# Point mutants of a minibinder against bacterial ribosome-recycling factor

Target, ribosome-recycling factor: MVVDKKAILKDMRESMKKAVEHFKAEMTGIRAGRAHPALVENIKVDYYGAQTPIKQMGTISIPEPRQILISLWDKTAIKAVEKAIQASQLGVMPQVDGENIRITLPELTKERRVELSRLVKKYAEEARVAIRNIRRDVLDELKKQEKDSEISEDELRRLQDEIQEITNEYIEMVNKALEEKEKEILEG

Starting binder: DNSVARALEMKAKEGPYGREFARALDEFMRQNGLKSPEDFEPETFAKFIQWLNKNELAYLLQL

Folding the sequences together gives this model.
């Protein structure tokens, strides 16, 4: 069987990418009290008989860390959007500020911040373990191929170096995402 | 003051999909007998959003 090293590395990258994406999805689900357009952009509003997400009705901005500002292009829809936000799982009361809708998120308690910091660190470690397990599985396969003389010892060594560089790249992606989330949780 | 008309003009001019948005806007206006964005009423804008979604063009509303 001819070994396709490009396919092996491509599959490894895809698996590691999925591990990073899973971790980032977990980070998005952890509410740190900071505003983000994703909190409101897909809230559906009854707009002339069609369920319409807020992102299709106006501009969403984050003027301050705990504040969401929604500027509707059709100002007659303000009451409908306000009602939809009140009915949402967000659990906040929007404030109409002239022609804009303003949402202020409550601050986290110190106790909750510590709890969330521990949780995100746990998730980051799980992601790093998954990435290292993917590396180990690929290396084990390549070592088997070298033992079977399907690749040379020199080629195995070069692939090991390349695989380590790729692994470090994805580990760094996890570490950077963790650092950003911890800052968000603690600074708030 | 027609804030919808201004928003439509800004998206056609400065949006990341400006040329494509302008073509879609022109086609919608042609189909509905409208001559310019100033002719949009709020209900007209809602219909435009619905038309974009039906034609898989709602991504053009993004900035």
């Amino acid at each position: 069987m001819v070994v396709d090293k490009k396919a092996i590395l491509k599959d490894m990258r895809e698996s590691m990418k999925k591990a990073v994406e899973h971790f980032k999805a977990e980070m998005t689900g952890i509410r740190a009290g900071r505003a983000h357009p994703a909190l409101v952009e897909n809230i559906k509003v009854d707009y002339y008989g069609a369920q319409t997400p807020i992102k299709q009705m106006g501009t969403i901005s984050i003027p301050e860390p705990r504040q969401i500002l929604i500027s509707l292009w059709d100002k007659t829809a303000i009451k409908a959007v306000e009602k939809a936000i009140q009915a949402s799982q967000l659990g906040v009361m929007p404030q109409v500020d002239g022609e804009n809708i303003r949402i202020t998120l409550p601050e986290l308690t110190k106790e909750r911040r510590v709890e969330l910091s521990r949780l995100v660190k746990k998730y980051a470690e799980e992601a790093r373990v998954a990435i290292r397990n993917i590396r180990r599985d690929v290396l084990d396969e390549l070592k088997k191929q070298e033992k079977d003389s399907e690749i040379s010892e020199d080629e195995l060594r070069r692939l090991q170096d390349e695989i380590q560089e790729i692994t470090n790249e994805y580990i760094e992606m996890v570490n950077k995402a963790l650092e950003e989330k911890e800052k968000e949780i603690l600074e708030g | 003051d027609n804030s919808v008309a201004r928003a439509l003009e800004m998206k056609a001019k400065e949006g990341p999909y400006g040329r494509e948005f302008a073509r879609a806007l022109d086609e919608f206006m042609r189909q509905n007998g409208l001559k310019s964005p100033e002719d949009f009423e709020p209900e007209t804008f809602a219909k435009f959003i619905q038309w974009l979604n039906k034609n898989e063009l709602a991504y053009l509303l993004q900035l």

All structures and binding changes reported here were predicted computationally rather than observed in experiments.

## 1. F45I

Phe45, in helix 3 of the starting binder, lay against target Tyr47 and Trp73 and was changed to isoleucine. F45I pushed predicted binding downward. The mutant could not be placed reliably on the target, and the starting design remained the parent. A smaller, branched side chain probably could not bridge the two aromatic residues as the phenyl ring had.

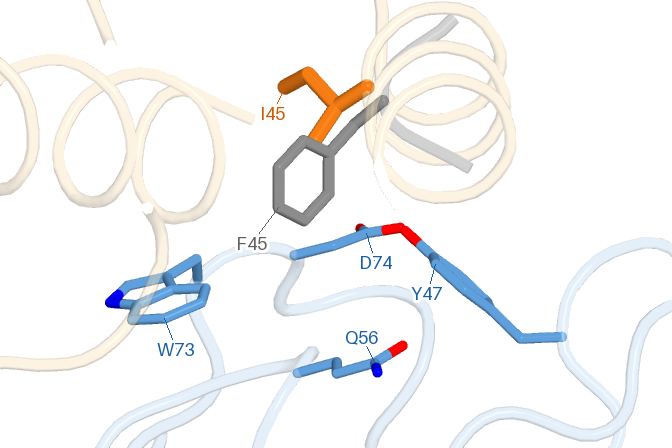
F45I overlaid on the parent's pose, with the old side chain in gray, the new one in orange and target Tyr47, Gln56, Trp73 and Asp74 in blue. The close-ups each come from a single predicted structure, whose polar contacts are dashed; some don't hold up in repeat predictions, and the text doesn't count them.

## 2. L61R

Arginine replaced binder Leu61, a helix 4 residue that rested on target Gln56. With L61R swapped in, the design ended up a far weaker predicted binder. No dependable binding geometry emerged. The site may have needed leucine's compact nonpolar surface, whereas a long, charged side chain would be costly to withdraw from water.

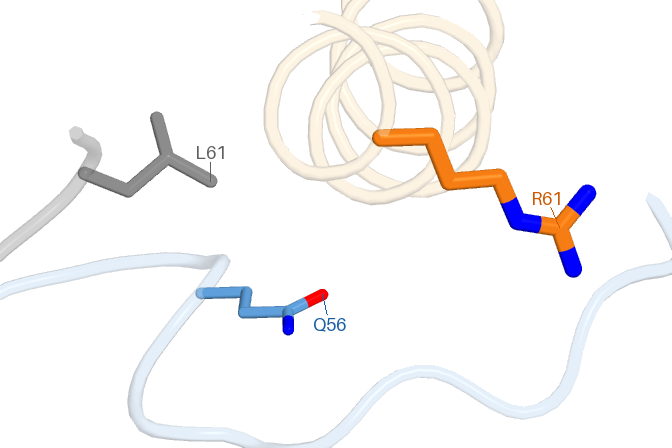
L61R overlaid on the parent's pose beside target Gln56.

## 3. L61V

The same leucine, in contact with target Gln56, was shortened to valine. The prediction classed L61V as affinity-reducing, and the mutant's position on the target was uncertain. Nonpolar character alone appeared insufficient, perhaps because valine has less reach than leucine and is less suited to a helix.

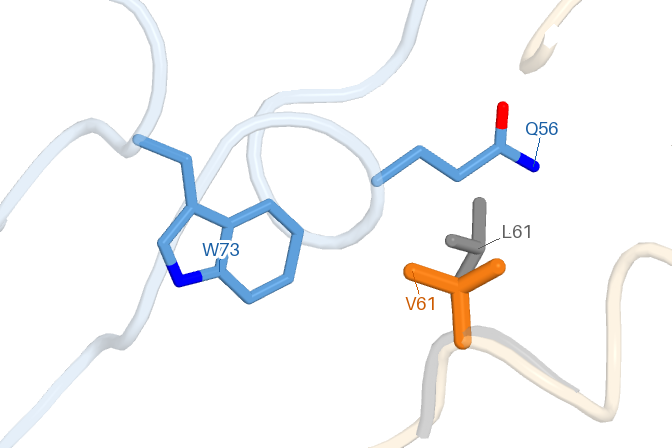
L61V superimposed on the parent's pose, with target Gln56 and Trp73.

## 4. R30K

Arg30, in binder helix 2, had no persistent contact with the target and was exchanged for lysine. R30K left predicted binding essentially unchanged, so the parent was retained. Lys30 also stayed clear of the target, consistent with a neutral exchange of one positive side chain for another outside the interface.

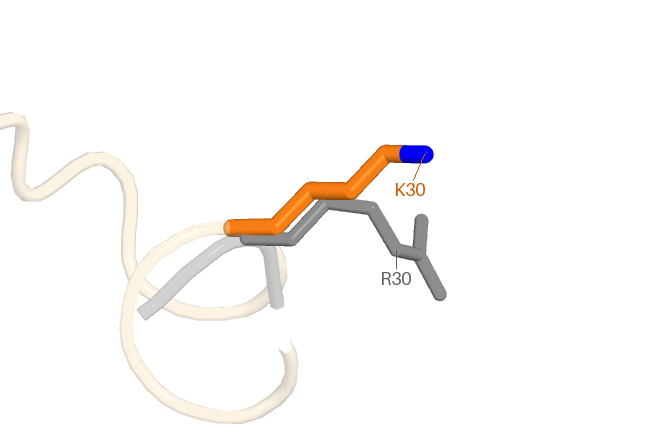
R30K, with no target residue near enough to be drawn.

## 5. V4I

Val4, in binder helix 1, touched target Asp74 and was enlarged to isoleucine. V4I pushed computed binding upward, and this mutant became the parent. Ile4 met the same aspartate, so no new side-chain partner explained the gain. Its additional carbon may have improved the local fit while preserving valine's branched shape.

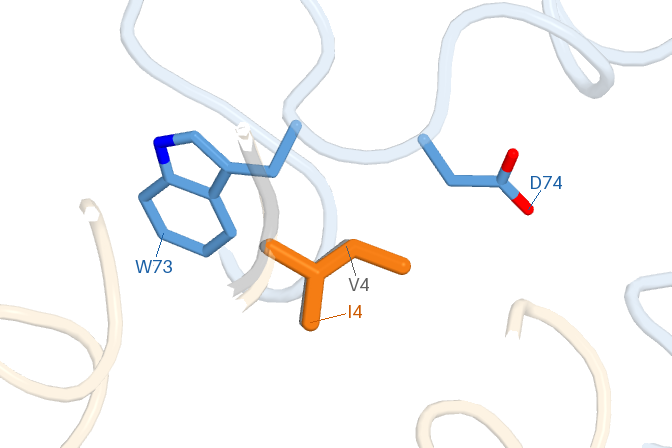
V4I near target Trp73 and Asp74, with the previous binder overlaid on the new pose.

## 6. L63Q

Leu63, the binder's C-terminal loop residue, made no lasting target contact and was mutated to glutamine. Swapping in L63Q gave a stronger predicted binder, and the mutation was carried forward with V4I. Gln63 settled against target Thr59 and Ile60 and hydrogen-bonded to the Ile60 backbone. Its amide probably anchored a loose terminus through a bond that a leucine side chain cannot form.

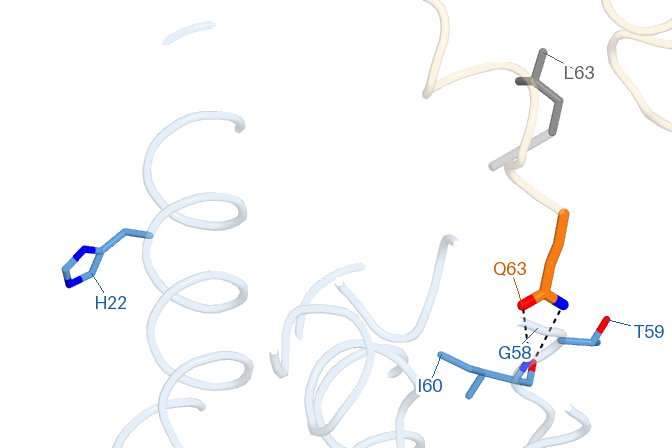
L63Q with target His22, Gly58, Thr59 and Ile60.

## 7. F45V

Binder Phe45, which contacted target Tyr47 and Trp73, was replaced by valine. F45V was classed as affinity-reducing in the model and was not kept.

Val45 touched target Asp74 instead of either ring. Binder Leu8 and Leu61 gained contact with target Trp73, but binder Ser3 and Ile4 lost their hydrogen bonds to its backbone, and Ser3 parted from target Lys75. Together with F45I, this suggested that the large ring both filled the aromatic site and helped keep helix 1 aligned.

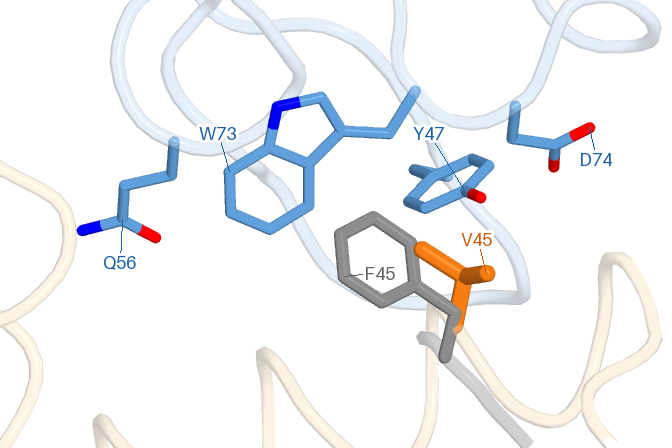
F45V with target Tyr47, Gln56, Trp73 and Asp74.

## 8. Q50L

Leucine was substituted for Gln50 of binder helix 3, which lay against target Ala50. Q50L greatly weakened predicted binding and was discarded. Leu50 still touched target Ala50, and binder Leu61 gained contact with target Trp73, so the contacts did not explain the loss. A polar amide may have suited a partly exposed position better than a hydrocarbon.

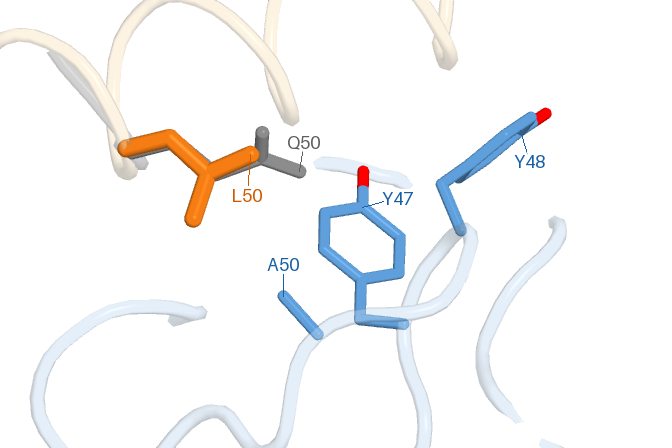
Q50L with target Tyr47, Tyr48 and Ala50.

## 9. L61G

Mutation to glycine removed the side chain of binder Leu61, which had rested on target Gln56. L61G pushed modelled binding downward, and leucine was retained. Gly61 only grazed target Lys55, Gln56 and Trp73. Binder Gln62 picked up target Lys55, while binder Ser3 lost target Lys75. Reduced packing and a more flexible helix were plausible causes, in keeping with leucine's advantage over both valine and arginine.

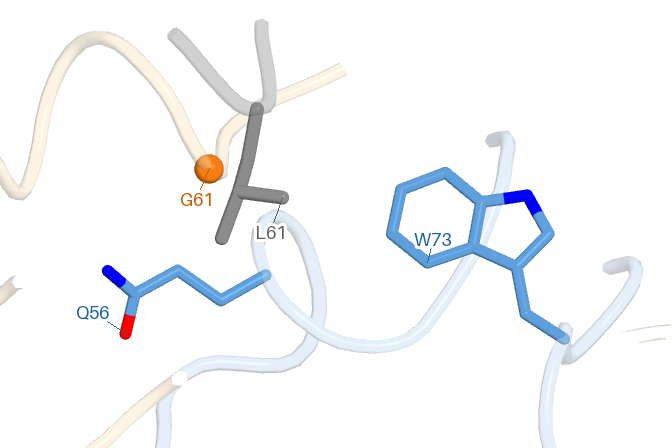
L61G with target Gln56 and Trp73.

## 10. I49Q

Ile49, in binder helix 3, sat against target Tyr47 and Gln56 and was changed to glutamine. With I49Q in place, the mutant ended up a far weaker predicted binder than the parent. Its bound arrangement could not be established. The likely cost was the exchange of a hydrophobic contact with the tyrosine for an amide that needed hydrogen-bond partners.

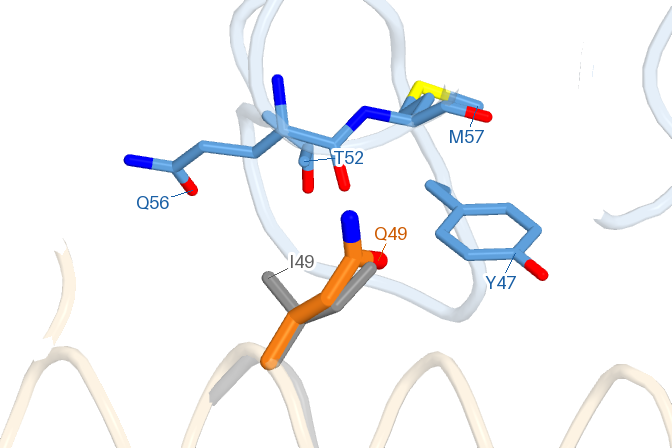
I49Q overlaid on the parent's pose, with target Tyr47, Thr52, Gln56 and Met57.

## 11. P42I

Isoleucine replaced Pro42, near the start of binder helix 3. The proline had contacted target Tyr48 and Asp74 and made a backbone hydrogen bond to target Tyr47. The prediction marked P42I as strongly affinity-reducing, and it yielded no trustworthy complex. Proline's rigid ring may have shaped the first helical turn so that the packing and the hydrogen bond could form together.

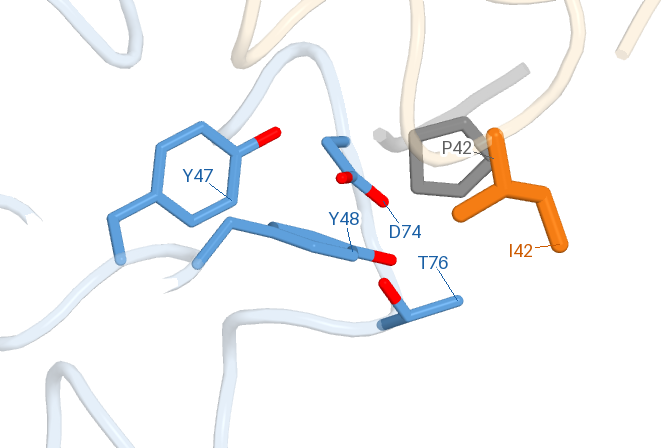
P42I with target Tyr47, Tyr48, Asp74 and Thr76.

## 12. I4Y

Binder Ile4, which touched target Asp74 and shared a backbone-to-backbone hydrogen bond with target Trp73, was mutated to tyrosine. I4Y sharply weakened computed binding and left the binding mode unresolved. Although the step from valine to isoleucine had been favorable, a bulky ring probably exceeded the space available where the two backbones met.

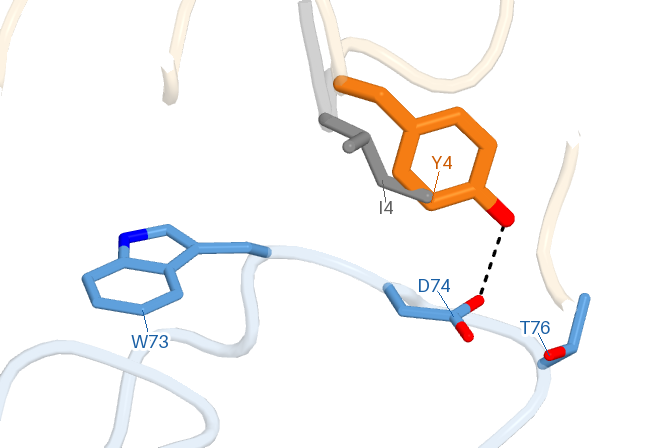
I4Y with target Trp73, Asp74 and Thr76.

## 13. A46F

Ala46, in binder helix 3, contacted target Tyr47 and Tyr48 and was replaced by phenylalanine. A46F pushed predicted binding steeply downward, and no reliable placement was obtained. Alanine's methyl group likely let the helix lie close against the tyrosines, leaving little room for another ring.

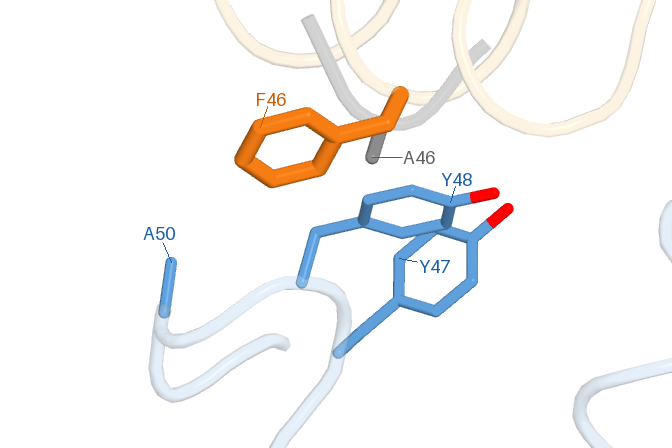
A46F with target Tyr47, Tyr48 and Ala50.

## 14. E43K

Glu43, in binder helix 3, lay against target Tyr48, and mutation to lysine reversed its charge. Swapping in E43K produced a stronger predicted binder, and it joined V4I and L63Q in the parent. Lys43 touched the same tyrosine, so the contacts alone did not account for the improvement. A positive side chain may have better suited the electron-rich ring or acidic target residues in the vicinity.

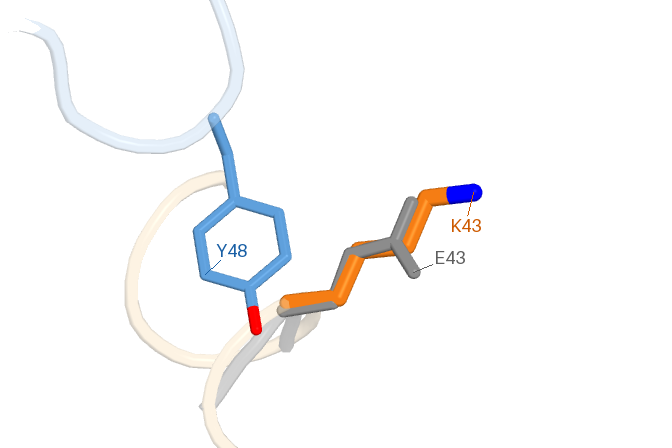
E43K beside target Tyr48.

## 15. A58P

Proline was introduced in place of Ala58, a residue of binder helix 4 that only brushed target Gln56. A58P was computed to be affinity-reducing and was not retained. Pro58 made the same marginal contact. The penalty more likely arose within the binder, since proline lacks a backbone amide hydrogen and can distort a helix.

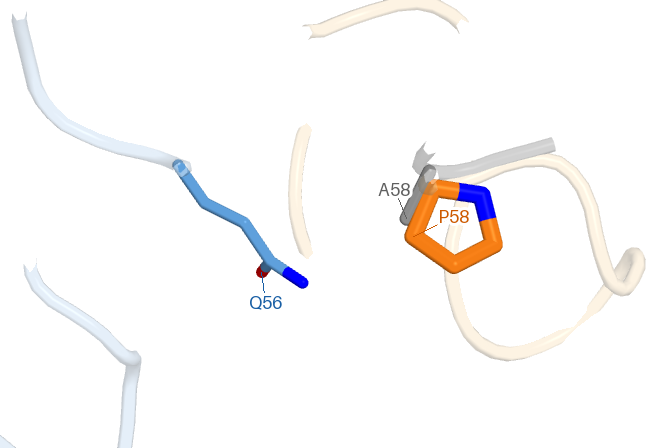
A58P beside target Gln56.

## 16. K11W

Lys11, in binder helix 1, leaned on target Trp73 and was changed to tryptophan. K11W weakened predicted binding, so lysine was kept.

Trp11 maintained that contact, and binder Gln50 gained a hydrogen bond to the target Tyr48 backbone. However, binder Ile4 and Pro42 lost their backbone hydrogen bonds to target Trp73 and Tyr47, respectively, and binder Ser3 no longer reached target Lys75. Accommodating the rigid indole may have shifted the binder on its site.

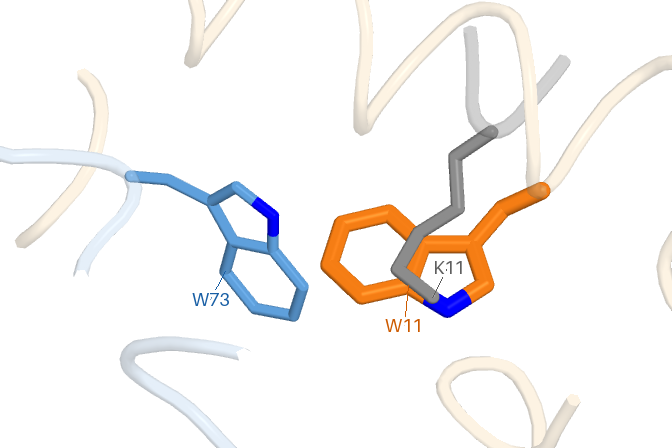
K11W beside target Trp73.

## 17. S3Y

Tyrosine replaced Ser3 of binder helix 1, which hydrogen-bonded to the target Trp73 backbone and touched target Lys75. S3Y pushed predicted binding downward, leaving the parent in place. Tyr3 kept the lysine contact but lost the hydrogen bond. Both side chains carry a hydroxyl, but tyrosine's was probably held too far out to reach the same partner.

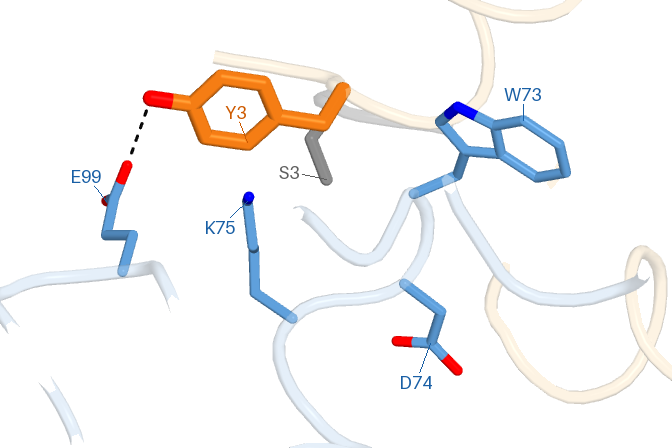
S3Y with target Trp73, Asp74, Lys75 and Glu99.

## Final design and target preferences

The best design carried V4I/E43K/L63Q and was predicted to bind far better than the starting binder.

Final binder: DNSIARALEMKAKEGPYGREFARALDEFMRQNGLKSPEDFEPKTFAKFIQWLNKNELAYLLQQ

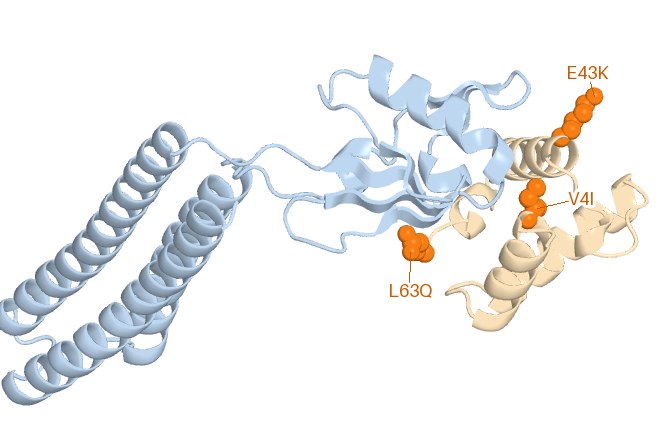
The final complex, with the target in pale blue, the binder in pale orange and the V4I/E43K/L63Q side chains as orange spheres.

The predictions favored a binder fitted closely to target Tyr47, Tyr48 and Trp73. Binder helix 3 carried much of this interface, with a rigid Pro42, an aromatic Phe45, a small Ala46 and a hydrophobic Ile49. Alongside these, lysine was preferred to glutamate at position 43, and glutamine to leucine at position 50.

In binder helix 1, the preferred residues were a short, hydrogen-bonding Ser3, a medium-sized aliphatic Ile4 and a flexible Lys11, gathered around target Trp73, Asp74 and Lys75. At the binder's other end, Leu61 supplied nonpolar packing against target Gln56 and Trp73, and Gln63 offered an amide to the target Ile60 backbone. Binder Ala7 touched target Trp73 and binder Asn53 hydrogen-bonded to target Gln56, but neither was varied.

The predictions argued against large aromatic side chains at binder positions 3, 4, 11 and 46, smaller branched ones at 45, and a polar one at 49. They also disfavored shortening or charging Leu61, replacing Pro42, and placing proline at position 58 in helix 4.